User: How does a nanobody grip a surface that mixes greasy side chains, acidic groups and exposed loop backbone? My target is the DAC domain of Clostridium botulinum DNA integrity scanning protein DisA.

Target: DKELMNILKIMAPGTPLREGLENILRAKTGGLLILGDSDQILKLVDGGFKINSEYSPSYVYELAKMDGSIVLSSDLKKILCANAQLIPDSSIPTFETGTRHRTADRVAKQTGAIVIAISQRRNIITVYKGGIKYVLRDS

Starting nanobody: QLQLVESGGGLVQAGGSMRLSCAASGSVSGYLMGWHRQAPGKQRELVAAIVGDVTHYDDSVKGRFTISRDNTKNTVYLQMNSLKVEDTAVYYCARNYGSQSPGGLYWGQGTQVTVSS

Here is the predicted structure of the unmutated complex.
């Protein structure tokens, strides 16, 4: 309940995060974003570019064209890294079928972070947190 | 196997300028390209990156360094102006692997930049 309200707030139309996600969706490139900079999260991040730049919807759009993940700071004001591999514990169960969505679900369960997977094929944004998933459709 | 070869480093006095080049054995177009540096005893850190038409710079070099690329020569540049002693480091060029290999980066062997007071 409180979790859902927080997710709805940060994902609300007009927020910088939502604008970035919609840019990625319209570009049909797909994406994988993890929100947070705790040690638990950063330990799962392997490789990529450690950018530490100011967040902007246009920058995240360009970075999402690369494979891998984008890590945003907890306050959502910075892009910490891009093109990184997320390596969650493979023993964590998931019912998702695609690699991106399986990774997102596992990371969210392992760390408690909000993880966002964008499917270009299905034209949807899926938000994972702690084993709960929310599907955002633009219909 | 993509190869990246940096050149242009050397000794320069503080306040001076230097241009680094990174020649790639394959395409730089459509990739995330970056310059990183590593000072003695420090971790390697991103200095500048370019993807598409978007560039990014670390706060410590913003306004002084410019990253650019020449897609026809498969070369990425770092123009460094107003150099400071703290810019002394080995500078490395990097490119992401591309699709289906997230996390991996190709690295050059590095070029030394030494800024004397």
């Amino acid at each position: 309940d409180k979790e859902l309200m927080n997710i709805l707030k940060i994902m609300a139309p007009g927020t910088p995060l939502r604008e970035g996600l919609e840019n990625i969706l319209r570009a049909k490139t797909g994406g994988l974003l993890i929100l947070g900079d705790s040690d638990q999260i950063l330990k799962l991040v392997d490789g990529g570019f450690k950018i530490n730049s100011e967040y902007s919807p246009s920058y995240v759009y360009e970075l999402a064209k690369m494979d891998g993940s984008i890590v945003l700071s907890s306050d959502l004001k910075k892009i910490l890294c891009a093109n990184a591999q997320l390596i969650p514990d493979s023993s964590i169960p998931t019912f998702e079928t695609g690699t991106r969505h399986r990774t997102a679900d596992r990371v969210a369960k392992q760390t408690g972070a909000i993880v966002i997977a964008i499917s270009q094929r299905r034209n949807i944004i899926t938000v994972y947190k702690g084993g709960i998933k929310y599907v955002l459709r633009d219909s | 196997q993509l190869q990246l070869v940096e050149s242009g480093g050397g000794l320069v006095q503080a306040g001076g300028s230097m241009r680094l080049s990174c020649a790639a054995s394959g395409s730089v177009s459509g990739y995330l390209m970056g310059w990183h540096r590593q000072a003695p005893g420090k971790q390697r850190e991103l200095v500048a990156a370019i993807v598409g038409d978007v560039t990014h710079y670390d706060d410590s070099v913003k306004g002084r360094f410019t990253i650019s690329r020449d897609n026809t020569k498969n070369t990425v540049y770092l123009q460094m102006n107003s150099l400071k002693v703290e810019d002394t480091a080995v500078y490395y060029c990097a490119r992401n692997y591309g699709s289906q290999s997230p996390g991996g980066l190709y690295w050059g062997q590095g070029t030394q930049v030494t800024v004397s007071s």

Model: It has to cover nonpolar patches while leaving polar groups with partners. Every structure here, and every gain, loss or tie, is computed rather than measured. Numbering is sequential along each chain, not an antibody scheme. Each mutant is built on and compared with the reference, the best design so far.

User: After V51Q+G103L, does the binder bind more or less avidly?

Model: Far less avidly, the predictions suggest. In the reference, CDR2's V51 rests against target E62, and CDR3's G103 forms backbone hydrogen bonds with target G48 and N83. The mutant cannot be placed reliably. Leucine may crowd that backbone pairing, but either change could be responsible.

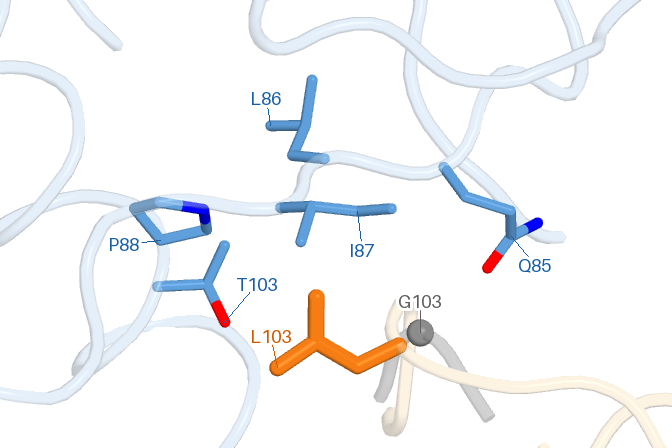
G103L, with the old binder overlaid on the new pose: old side chain gray, new orange, and target Q85, L86, I87, P88 and T103 blue. Throughout, dashed lines are the polar contacts of just the one model drawn; the text goes by what most predictions agree on, which may be fewer bonds.

User: I need something at least as good as the reference. Does L32V+V54F clear that bar?

Model: Yes, it is predicted to match it, and a tie leaves the reference in place. In CDR1, the shorter V32 keeps target F49 and M66 but loses L63. In CDR2, the larger F54 adds target I51 and L63 to Y59 and E62. Binder D53 gains a backbone hydrogen bond to E62 but brings like charges together, and binder H56 and N96 lose some packing. Gains and losses may cancel.

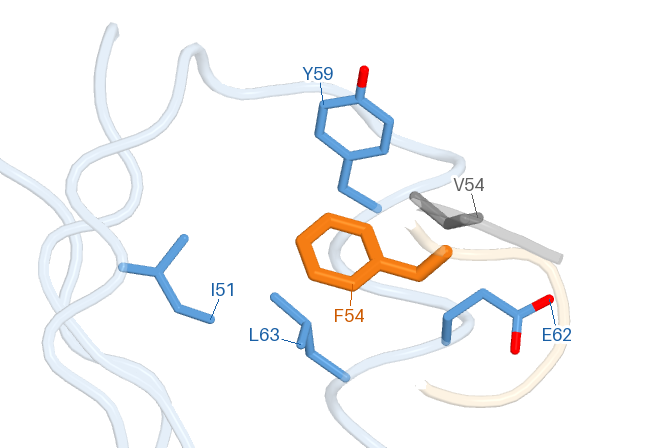
V54F with target I51, Y59, E62 and L63.

User: Is my colleague right that G30M+G52H binds more poorly?

Model: Yes, predicted binding is far poorer. G30 in CDR1 grazes target M66, and G52 in CDR2 grazes E62. With no dependable mutant structure, the cause is unclear, though these loops may have trouble accommodating bulk.

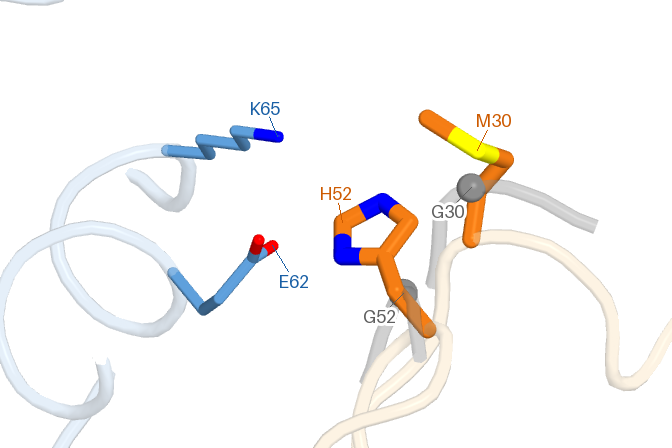
G52H and G30M with target E62 and K65.

User: What happens to binding with P102H?

Model: It is predicted to weaken sharply. This CDR3 proline nestles against target loop residues D67, G68 and Q85, while the mutant finds no convincing fit. Histidine's larger ring may not suit the space.

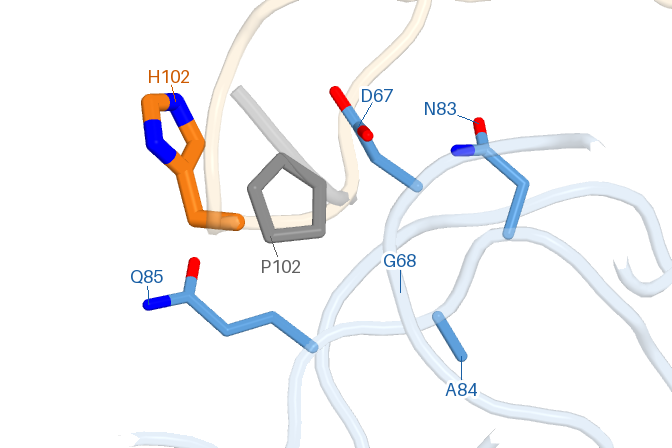
P102H with target D67, G68, N83, A84 and Q85.

User: Does N96R make binding more or less avid?

Model: Much less avid, by the predictions. N96 in CDR3 lies against target N83, and with arginine the binding arrangement becomes uncertain. A long, charged side chain is probably hard to house there.

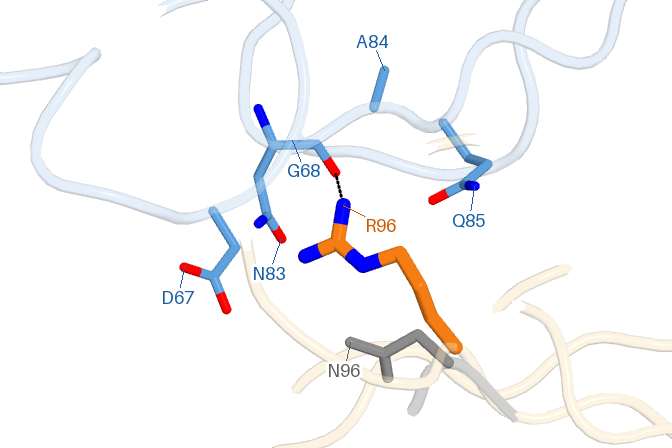
N96R, with the old binder overlaid on the new pose, and target D67, G68, N83, A84 and Q85.

User: Is H56N+Q100S at least as good as the reference?

Model: Yes, it is predicted to surpass it and becomes the reference. In CDR2, N56 still touches target S53 and Y59, but in this structure lacks histidine's packing and backbone hydrogen bond with target I51. In CDR3, S100 keeps the backbone hydrogen bond to target D67, which apparently needs no long side chain. These contacts do not explain the gain, and neither change can take sole credit.

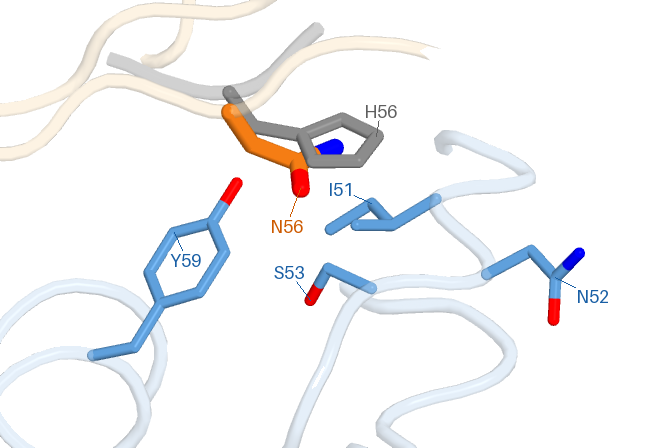
H56N with target I51, N52, S53 and Y59.

User: My colleague thinks S101H binds more poorly than the reference. Is that so?

Model: No, it is predicted to bind more strongly, and it carries forward. Serine and histidine at this CDR3 position both merely brush target D67, and binder A94 loses its packing against F49. The contacts leave the improvement unexplained.

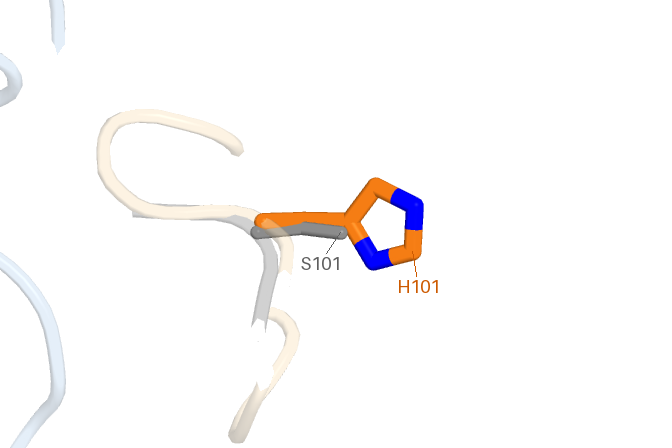
S101H, with no target residue close enough to draw.

User: What happens if we go with G52S+G104K?

Model: Predicted binding improves, and both changes join the reference. Binder position 52 still only skims target E62, and 104, in CDR3, skims N83, while binder P102 loses contact with G68. Replacing glycines may steady the loops, but that is an inference, and the changes are not tested separately.

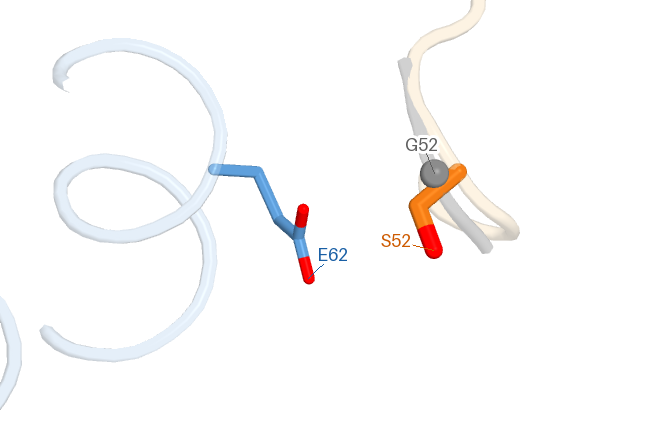
G52S with target E62.

User: After Y31M+A94F, is binding stronger or weaker?

Model: Far weaker, as modelled. Y31 in CDR1 and A94 in CDR3 have only glancing contact with target M66 and F49, respectively, and the mutant has no trustworthy placement. Phenylalanine might crowd F49, or losing tyrosine might unsettle CDR1.

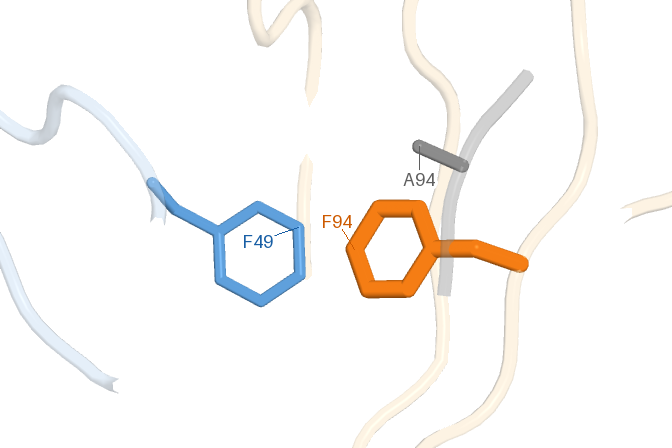
A94F with target F49.

User: Does S99G meet the standard of the reference?

Model: Yes, it ties in the predictions, so S99 stays. Either residue at this CDR3 position hardly reaches target D67. Binder V51 loses its packing with E62, and S100 its hydrogen bond to D67, at no apparent net cost.

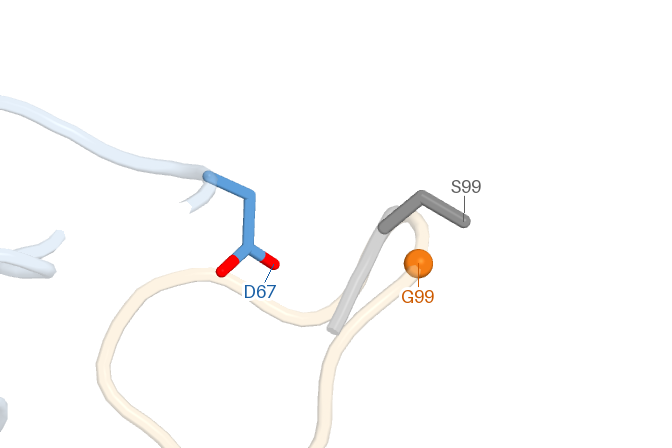
S99G with target D67.

User: Would you agree with my colleague that M33F+A94Y binds more poorly?

Model: Yes, the computed drop is large. M33 in CDR1 and A94 both sit at the fringe of target F49, and the mutant has no clear bound position. Both aromatic replacements of A94 accompany large losses, which suggests limited room, though neither is tested alone.

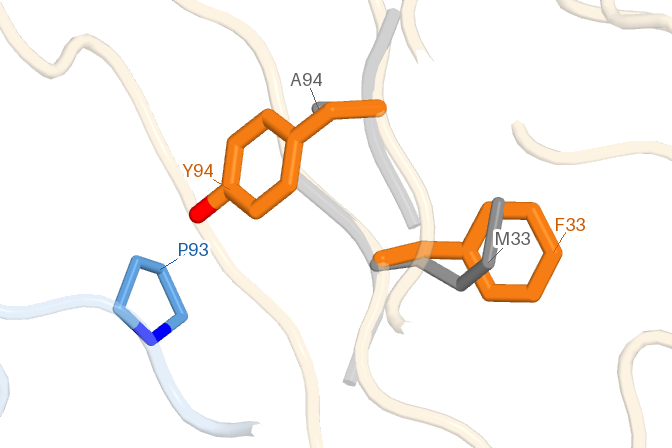
A94Y and M33F, with the old binder overlaid on the new pose, and target P93.

User: What does G34A+G103M do to binding?

Model: It weakens it greatly in the predictions. G34 in CDR1 just reaches target F49, while G103 pairs with the target's backbone. No reliable complex emerges. Glycine may be what lets the backbones approach, although G34A could also contribute.

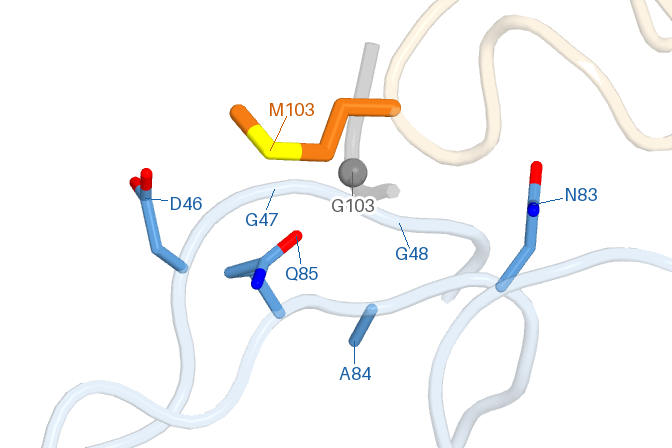
G103M with target D46, G47, G48, N83, A84 and Q85.

User: With M33W, does the binder hold on more or less avidly?

Model: Apparently neither; predicted binding is about the same, and M33 stays. Tryptophan, like methionine, makes little contact with target F49. This tolerance of a big ring points toward A94Y as the likelier problem in M33F+A94Y.

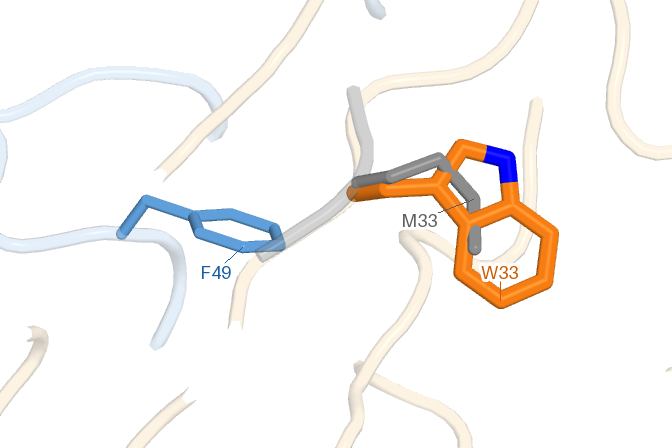
M33W with target F49.

User: I need to match the reference at least. Does G30W+N56Q manage that?

Model: No, it is predicted to fall far short. W30, like glycine, only grazes target M66. In the current reference, N56 hydrogen-bonds to the backbone of target I51 and touches Y59. The longer Q56 instead bonds to the backbone of target N52 and lies against I51 and S53. Binder L46, V54 and T55 gain contacts, but L32 loses target L63 and V51 loses E62. The interface seems to shift unfavorably, through either change or both.

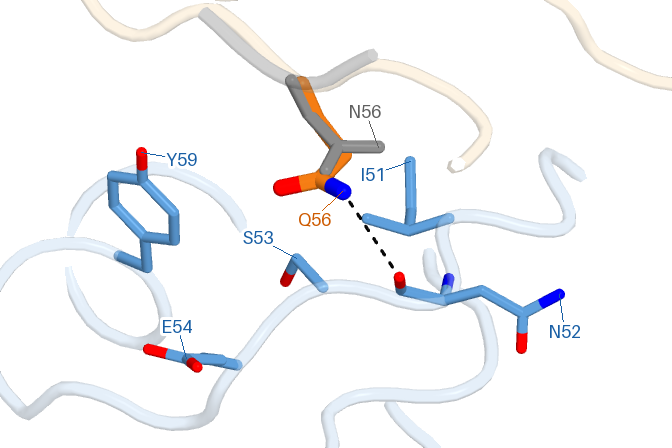
N56Q with target I51, N52, S53, E54 and Y59.

User: My colleague expects poorer binding from V51F+G103Y. What is your opinion?

Model: The predictions agree, by a wide margin. V51's contact with target E62 and G103's backbone pairing give way to an uncertain placement. Every replacement of G103 accompanies a large loss, suggesting a need for glycine, but each comes with a second change.

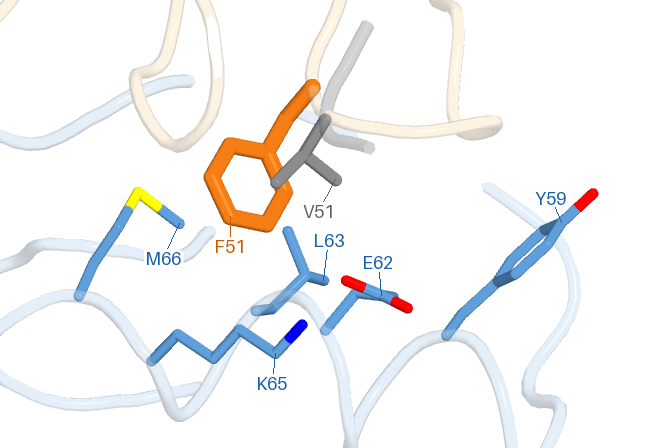
V51F with target Y59, E62, L63, K65 and M66.

User: What happens if we choose P102S?

Model: Very little; predicted binding is roughly unchanged, so P102 stays. Proline touches target D67 and Q85, whereas serine keeps Q85 and hydrogen-bonds to the backbone of G68. Taken with P102H, this suggests that compactness matters more than the proline ring.

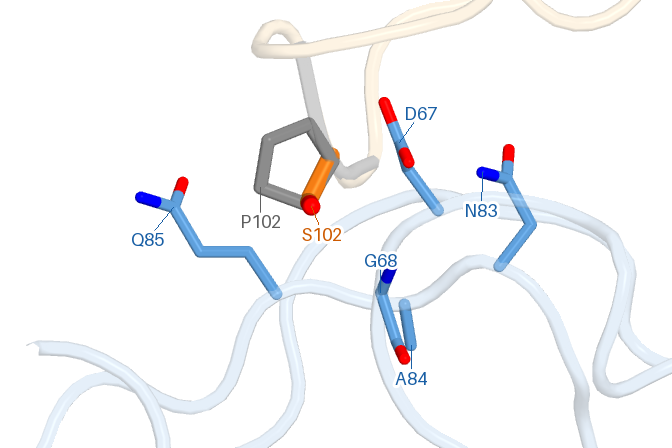
P102S with target D67, G68, N83, A84 and Q85.

User: Which design is best overall?

Model: The one carrying G52S+H56N+Q100S+S101H+G104K. It is predicted to bind far better than the start, with a confidently modelled interface.

Its sequence: QLQLVESGGGLVQAGGSMRLSCAASGSVSGYLMGWHRQAPGKQRELVAAIVSDVTNYDDSVKGRFTISRDNTKNTVYLQMNSLKVEDTAVYYCARNYGSSHPGKLYWGQGTQVTVSS

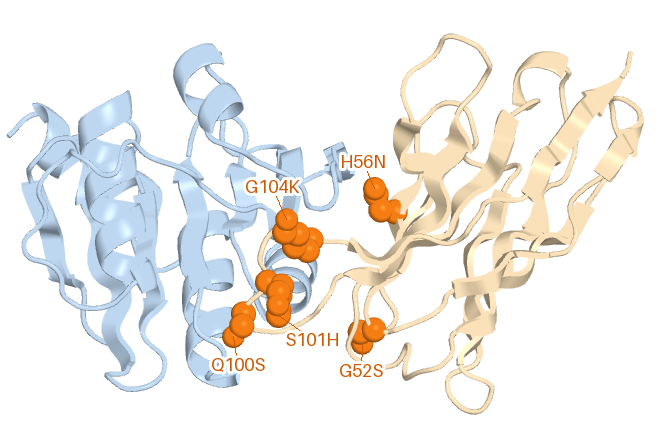
The final complex, target pale blue and binder pale orange, with side chains that differ from the start as orange spheres.

User: What does this target want from a binder?

Model: The predictions favor covering target F49 with binder L32, H36, L46 and L105, a mostly nonpolar set suited to an aromatic ring. Along the target's helix, L32 also meets L63, V51 meets E62 and V54 meets Y59. At binder position 56, the favored design has a short amide that reaches the backbone of target I51.

CDR3 supplies backbone hydrogen bonds, from S100 and H101 to target D67 and from G103 to target G48 and N83. The predictions favor glycine at 103, compact proline or serine at 102, histidine over serine at 101, and S52 together with K104. Lightly contacting positions can therefore matter, though M33W and S99G look neutral.

They disfavor arginine at 96 and histidine at 102. Less certainly, because the evidence comes from paired changes, they also disfavor bulk at binder positions 30, 51, 94 and 103.